The surface covered by the binder comprised the N-terminal strand of the target, a bacterial RimI-like ribosomal protein S18 acetylase, and one face of a neighboring helix. All structures and outcomes described here reflect how a prediction model viewed the interface, and none was measured in a laboratory.

Target sequence: MELKIRQAQENEIDVLLEFEQGIVAAERSYDETLKEGEFHYYDLLELIKSAEAEVLVAAIGNQIVGSGYAKIVDAKPYQKYAKYVHLGFMYVRPEYRGQGINKLILEALTNWAKEQKISEVRLQVYDQNESAKKAYSKAGFKPNLLEMRIEI

Starting design, a 64-residue minibinder: HEETIAEIVERKARETIREIREQGYSGNVYVMIPLPDGSLLLLQFKNESPEAPVITLPAVKLTR

This is the structural model for those sequences.
């Protein structure tokens, strides 16, 4: 098996935008407040260029099959560590799911965080997304804060 | 015959460096090799630009 995890290149933006739309589509079942129509969560080109972020792709041969990013974020002034790494943009093409690719992307991103000398890593997952919560718990993440909301 | 772990690492390093140069990659490239005990061996390569020398970092075993 020839799987590689590597930094995304700027000329791969169209595939990354496809992945972003795949994430949006999946998250509509969890978040009724998402706008209809096309929109973007991320400025992916900015993230690829940033020295404070790492955008990775998983590739099998010439095909990009998965994605994820790590981004350095300033913590609140009352928090113990000045900085943490936020993970996002985690996606694997449906036909490649269940093969541990997301875990490999996650391990590469946490290795990058260690190289930045940042030991705290955070992510957000929709509360109704039980499979993602299980996967991240298995990887050692612990729940922290729950966002609650109401429409009045 | 079957490759040793050291032979696999050497082959993967040559293949990866060649691909980096041919494709013009820069930044990080990770190759993960499953080991018989269920752990992963992480190989990491990086260069600052497509024309820069590829730096091979020491292999790291990922365990839980």
């Amino acid at each position: 098996m020839e799987l590689k995890i590597r930094q995304a290149q700027e000329n791969e933006i169209d595939v990354l935008l496809e992945f972003e739309q795949g994430i949006v589509a999946a998250e509509r079942s969890y978040d009724e407040t998402l706008k209809e129509g096309e929109f973007h969560y991320y400025d992916l080109l900015e993230l690829i260029k940033s020295a404070e972020a790492e955008v990775l792709v998983a590739a099998i041969g010439n095909q990009i099959v998965g994605s994820g990013y790590a981004k350095i974020v300033d913590a609140k002034p009352y928090q113990k560590y000045a900085k943490y790494v936020h993970l996002g943009f985690m996606y694997v093409r449906p036909e490649y799911r269940g093969q541990g690719i997301n875990k490999l992307i996650l391990e590469a991103l946490t290795n990058w965080a260690k190289e930045q000398k940042i030991s705290e890593v955070r992510l957000q997952v929709y509360d109704q997304n039980e499979s993602a919560k299980k996967a991240y718990s298995k990887a050692g993440f612990k729940p922290n804060l729950l966002e609650m909301r109401i429409e009045i | 015959h079957e490759e040793t772990i050291a032979e696999i690492v050497e082959r993967k390093a040559r293949e990866t460096i060649r691909e980096i140069r041919e494709q013009g990659y820069s930044g990080n490239v990770y190759v993960m090799i499953p080991l018989p005990d269920g752990s992963l061996l992480l190989l990491q390569f990086k260069n600052e630009s497509p024309e820069a020398p590829v730096i091979t970092l020491p292999a790291v075993k990922l365990t839980r």

In the starting model, the binder's first strand ran along target K4 to Q7, and binder Y30 and M32 reached across to the target helix bearing L104, A108, N111 and E115. Binder E19 and K46 formed salt bridges with target K4 and E115, respectively. Every substitution below was made in the binder and judged against the template, meaning the best design at that point.

In trial 1, the affinity of the Y25F variant, written Y25->F + L57->F to include its second substitution, probably rose above that of the starting design. Loop residue F25 still lay against target R6 and Q9, but lacked the tyrosine's hydrogen bond to R6. Binder L57 had grazed target E115, whereas F57 made no lasting contact. Binder N28 exchanged its bonds to target Q7 and E54 for one to E115, while binder Q23 and S26 gained hydrogen bonds to target Q9 and Q7. Neither substitution could be credited alone, and the pair became the template.

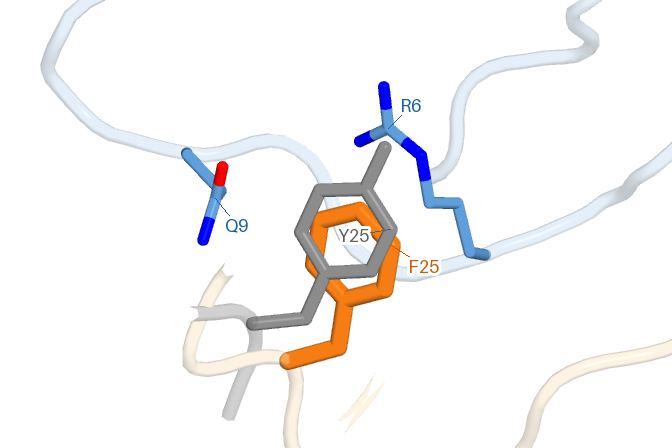
Y25->F beside target R6 and Q9, with the old side chain in gray, the new one in orange and target residues in blue. These views use one predicted model apiece and draw its polar contacts as dashes; a bond that most other predictions lack is treated as absent in the text.

In trial 2, V31->L produced much weaker predicted binding. V31, in the binder's first strand, had rested against target E2 and K4; the leucine had no stable partner, and the binder docked differently. Valine's branched side chain favors strand geometry, and the longer leucine may have fitted this site poorly.

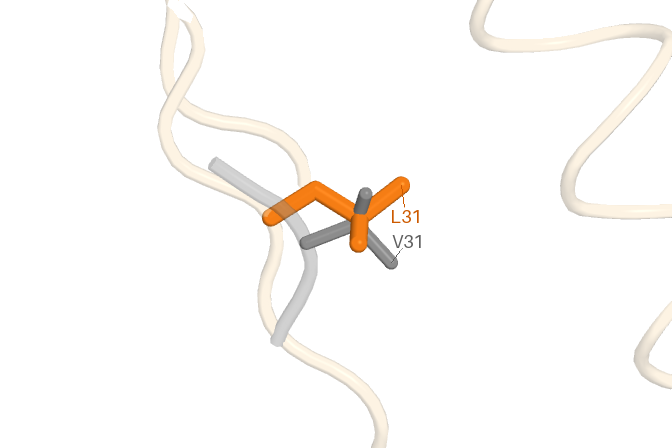
V31->L, with the old binder overlaid on the new pose and no target residue near enough to draw.

In trial 3, the F25->W variant was severely impaired in predicted binding. Phenylalanine had covered target R6 and Q9, but with tryptophan the binder could not be placed reliably. The larger ring may have been hard to accommodate in this particular template, although no dependable contacts were available to test that idea.

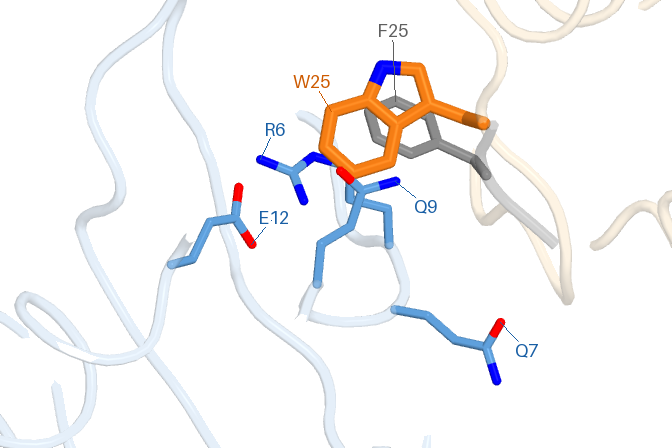
F25->W with target R6, Q7, Q9 and E12.

When V29->E was modeled in trial 4, the complex was destabilized. The glutamate kept the valine's contact with target R6 and added a salt bridge to K4. However, the binder shifted, losing the contact of its K12 with target E2 and rearranging its hydrogen bonds around target Q7 and Q9. The new charge pair apparently did not repay the loss of a strand-favoring valine.

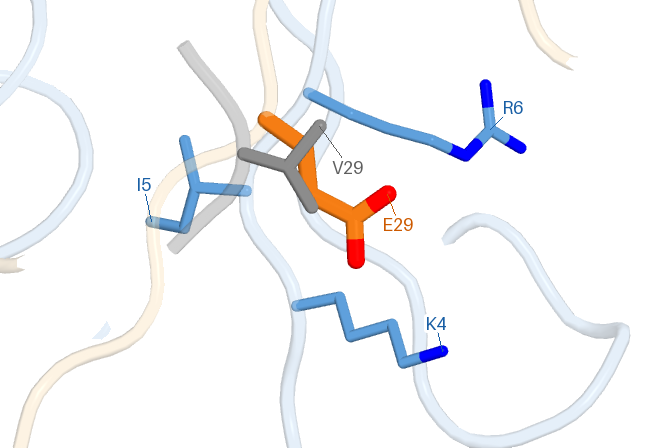
V29->E with target K4, I5 and R6.

In trial 5, the sequence containing N28->Y + Y30->I was predicted to bind far more loosely. Binder N28 had hydrogen-bonded to target E115. Binder Y30 had paired with the backbone of target I5, nestled against I5 and A108, and hydrogen-bonded to N111. The variant yielded no trustworthy docking arrangement. Isoleucine lacks the reach and hydroxyl of tyrosine, but either substitution could have been responsible.

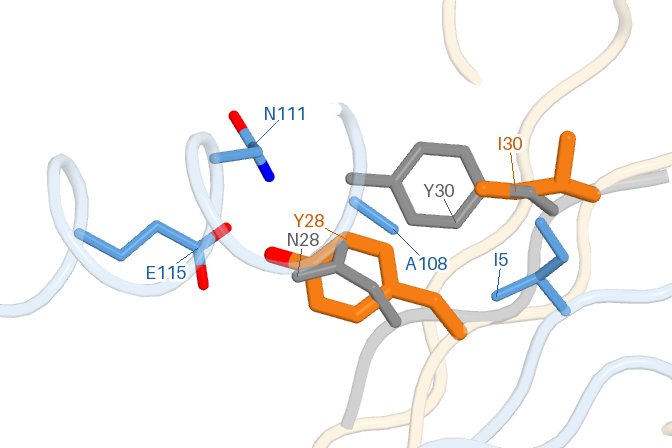
N28->Y + Y30->I, overlaid on the earlier design's pose, with target I5, A108, N111 and E115.

Introducing P34->Y in trial 6 sharply decreased the computed affinity. The proline, in the binder's first strand, had sat against target M1, and with tyrosine the binder's position became uncertain. A compact, rigid residue may suit this end of the interface better than a large one.

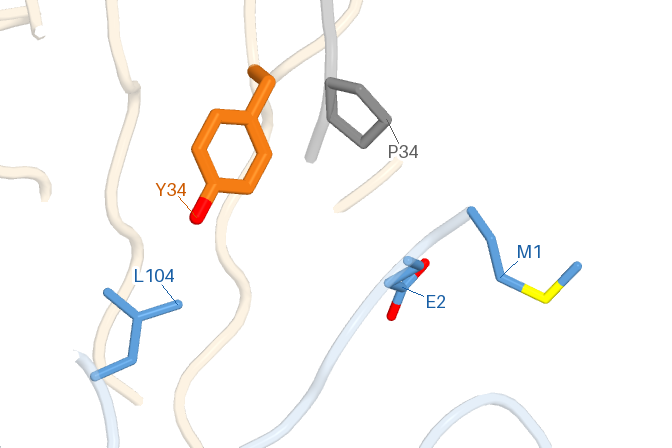
P34->Y, overlaid on the earlier design's pose, with target M1, E2 and L104.

In trial 7, the affinity of the F25->I variant probably fell below that of the template. Isoleucine still touched target R6 but no longer reached Q9. Binder M32 and P34 also lost side-chain contact with target L3 and M1, despite gains at target N111 and E115. A short, branched side chain seemed to cover this polar patch less effectively than the ring.

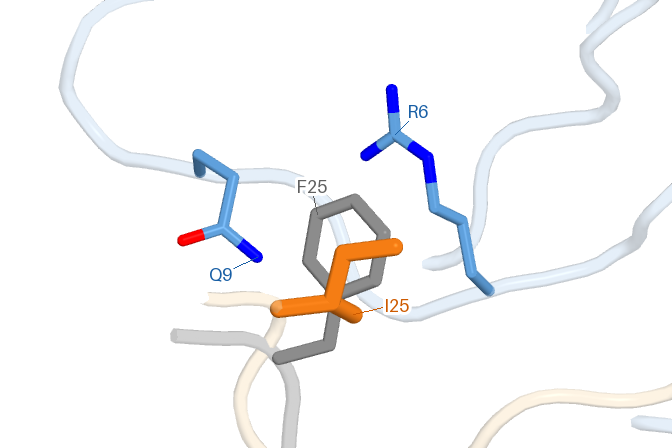
F25->I with target R6 and Q9.

In trial 8, R64->P produced weaker predicted binding. The binder's C-terminal arginine had no persistent target contact in the template, and proline only brushed target K103. Binder Q44 gained a hydrogen bond to target E115, while binder P34 left target M1. These small changes did not clearly explain the decline.

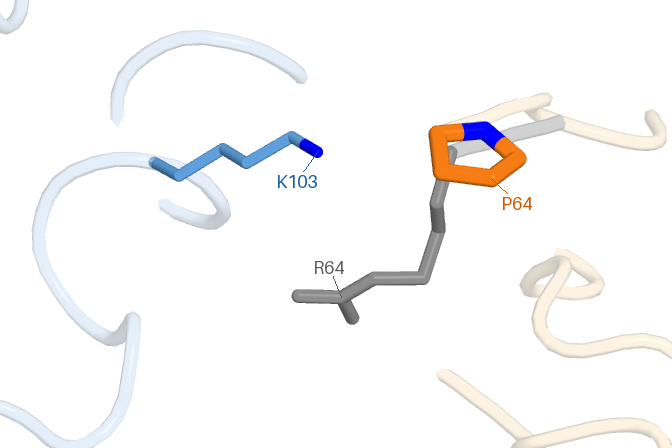
R64->P near target K103, with the old binder overlaid on the new pose.

In trial 9, the F25->E variant was improved in predicted binding. Glutamate gave up the contact with target Q9 but stayed against R6 and formed salt bridges with both K4 and R6. Binder I33 also replaced K12 in contacting target E2. These basic target residues lie on the same face of their strand, and an acid offered from the loop probably complemented them without disturbing the binder's own strand. This variant became the template.

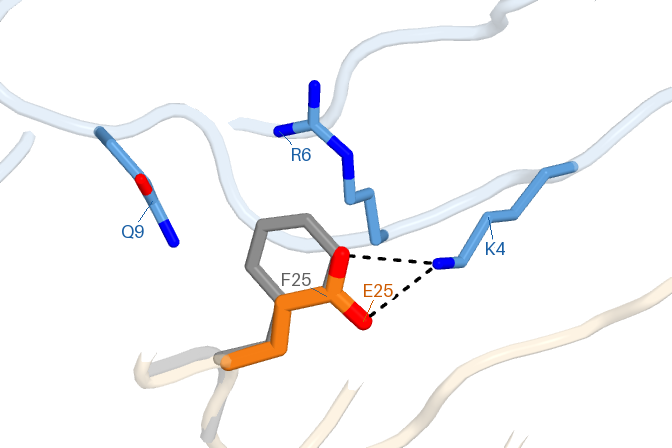
F25->E with target K4, R6 and Q9.

When binder E2->P was modeled in trial 10, the stability of the complex was essentially unaffected. Neither residue at this N-terminal position engaged the target, although binder K12 regained contact with the target's own E2. The substitution was not retained.

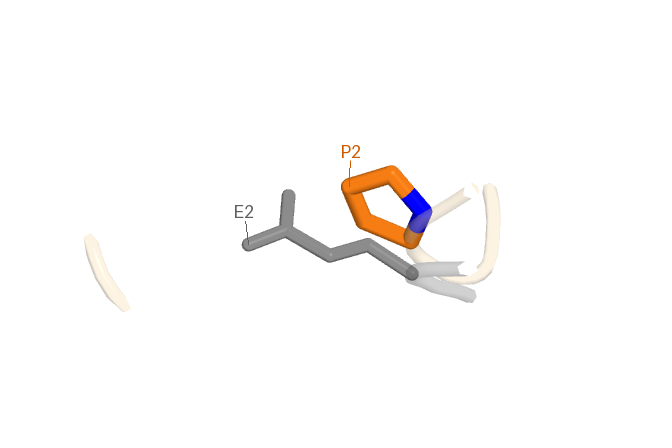
Binder E2->P, with no target residue near enough to draw.

In trial 11, the sequence containing Y30->F + P34->L was expected to bind far more loosely. The binder adopted another pose, in which neither new residue held onto the target. The contacts of Y30 with target I5, A108 and N111 disappeared, as did that of P34 with M1. Phenylalanine lacks the hydroxyl that could bond to N111, but P34 had already proved sensitive on its own, so the hydroxyl's contribution remained unresolved.

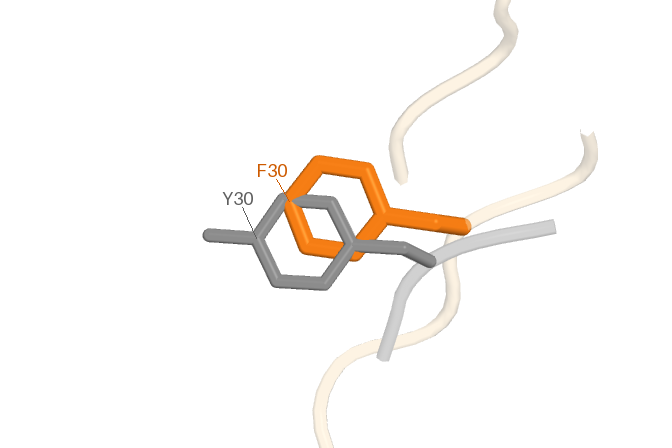
Y30->F, with the old binder overlaid on the new pose and no target residue near enough to draw.

Introducing M32->F in trial 12 decreased the predicted affinity. Methionine, in the binder's first strand, had formed a backbone hydrogen bond with target L3 and lain among L3, I5 and L104. Phenylalanine reached I5 and L104 but lost both interactions with L3. The binder shifted, and its N28 and Y30 lost their hydrogen bonds to target E115 and N111. Disrupted strand pairing at L3 was a plausible cause.

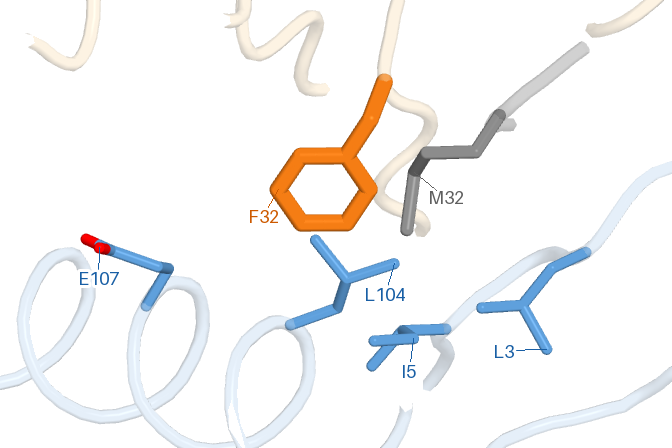
M32->F with target L3, I5, L104 and E107.

In trial 13, the affinity of the M32->H variant probably stayed level with that of the template. Histidine's side chain touched only L104 of the target's hydrophobic cluster, but the backbone bond to L3 survived. This suggested that the pairing mattered more than full coverage of the cluster. The template kept its methionine.

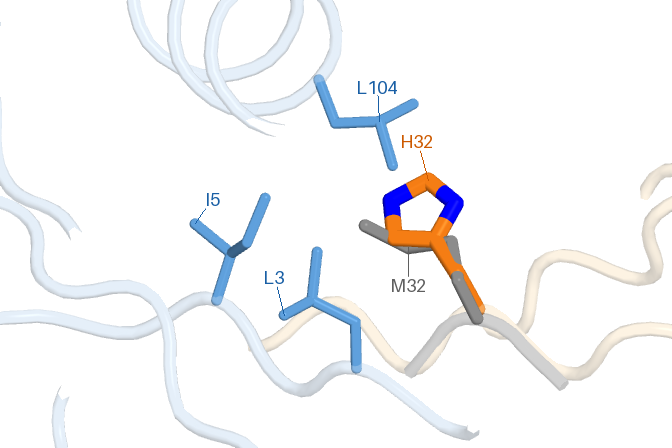
M32->H with target L3, I5 and L104.

In trial 14, P58->A produced weaker predicted binding. Neither proline nor alanine in this binder loop made sustained contact with the target, so the contacts offered no explanation. Proline may have helped to hold the loop's shape.

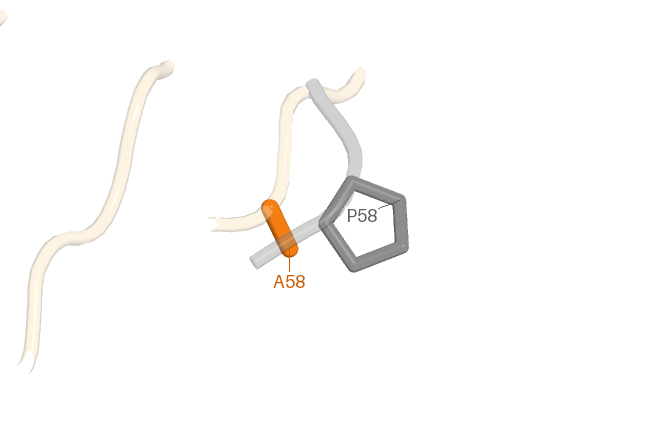
P58->A, with no target residue near enough to draw.

In trial 15, the Q23->S + E25->V variant was strongly impaired in predicted binding. Position 23, in the binder's helix, lost its hydrogen bond to target Q9. V25 still touched target R6 but could not form the salt bridges to K4 and R6. As the binder shifted, its S26 bonded to Q9, its E15 approached the like-charged target E2, and bonds to target N111 and E115 were lost. Removing the acid probably contributed, though its effect was not isolated.

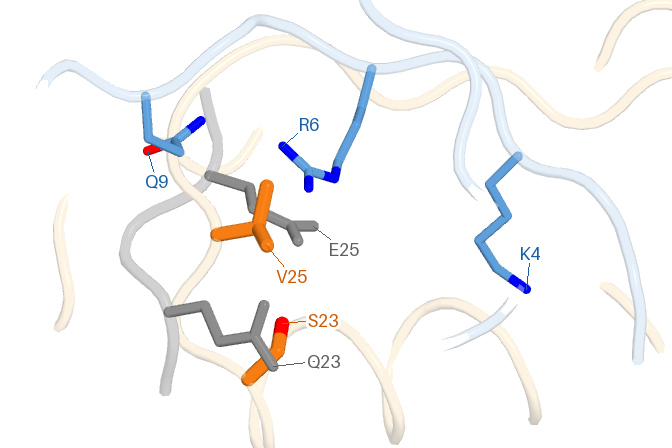
Q23->S + E25->V with target K4, R6 and Q9.

When M32->Y was modeled in trial 16, the complex was stabilized. Like methionine, tyrosine preserved the backbone bond to target L3 and contacted L3, I5 and L104. Its ring may have filled this hydrophobic site more fully while keeping the pairing that phenylalanine had lost. No hydrogen bond from the hydroxyl to the target was evident, so why these similar rings behaved differently was unclear. This variant became the template.

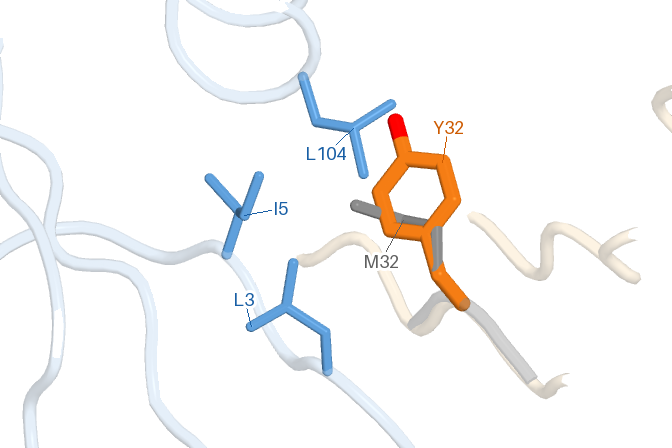
M32->Y with target L3, I5 and L104.

In trial 17, the sequence containing V54->D was predicted to bind more loosely. This binder loop position had no regular target partner before or after, and the only change was an added hydrogen bond from binder S26 to target Q7. The contacts therefore did not account for the result.

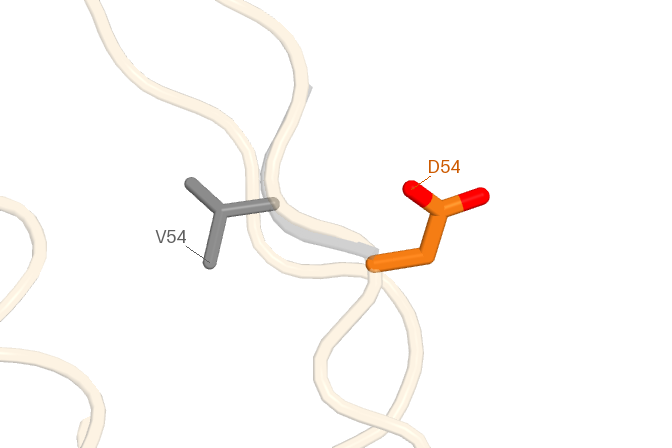
V54->D, with no target residue near enough to draw.

Introducing E25->W in trial 18 left the computed affinity about unchanged. Tryptophan traded the salt bridges for contact across target K4, R6 and Q9. Binder V31 replaced V29 against K4, and binder G24 lost its bond to Q9. A broad ring lying over long basic side chains may have compensated for the missing charge. Tryptophan had fared much worse in trial 3, before Y32 was present, so its effect appeared to depend on context. E25 was kept.

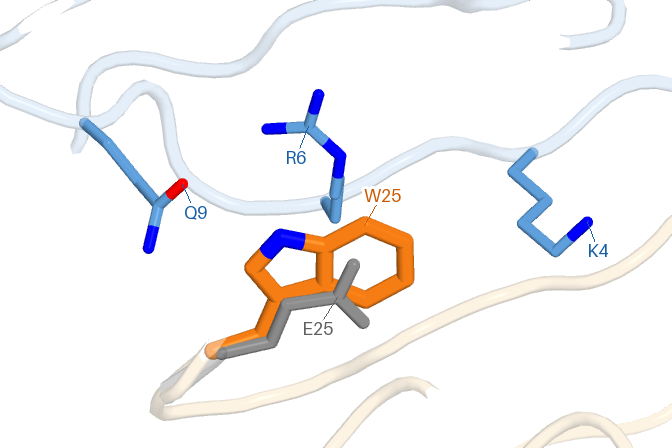
E25->W with target K4, R6 and Q9.

The best design overall came from trial 16 and differed from the start by Y25->E + M32->Y + L57->F. Its interface was modeled with confidence, and its predicted binding was far better than that of the starting design.

Final design: HEETIAEIVERKARETIREIREQGESGNVYVYIPLPDGSLLLLQFKNESPEAPVITFPAVKLTR

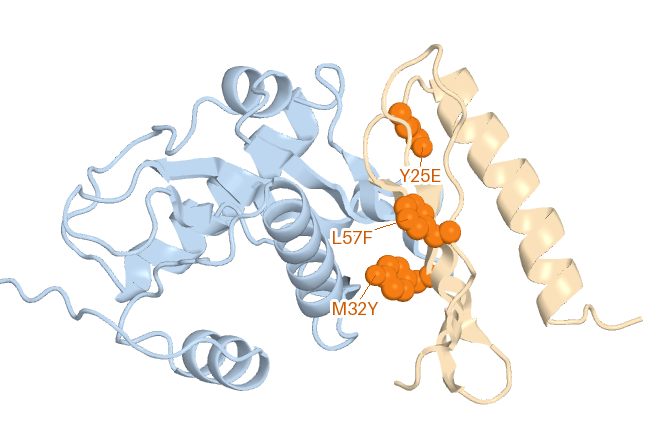
The final complex, with the target in pale blue, the binder in pale orange and side chains that differ from the start as orange spheres.

Overall, the predictions favored a binder strand whose positions 30 and 32 paired with the backbone of target I5 and L3. Tyrosine served at both, with Y30 reaching target A108 and N111, and Y32 covering L3, I5 and L104; Y30, however, was only ever replaced alongside another residue. At position 32, methionine and histidine were workable, whereas phenylalanine was disfavored. Compact residues were preferred around these positions, namely V29 against target K4 and R6, V31 against E2, and P34 against M1.

The basic patch at target K4 and R6 favored glutamate at loop position 25, with binder E19 also engaging K4. Tryptophan matched glutamate only in the final template, and short branched residues at 25 accompanied weaker predicted binding. Polar contacts lined the rim, from binder K12 to target E2, Q23 and G24 to target Q9, and N28 and K46 to target E115. The models argued against an acid at strand position 29, larger side chains at 31 or 34, and changes that displaced the strand pairing. They also favored keeping binder V54, P58 and R64, even though these made no lasting contact with the target.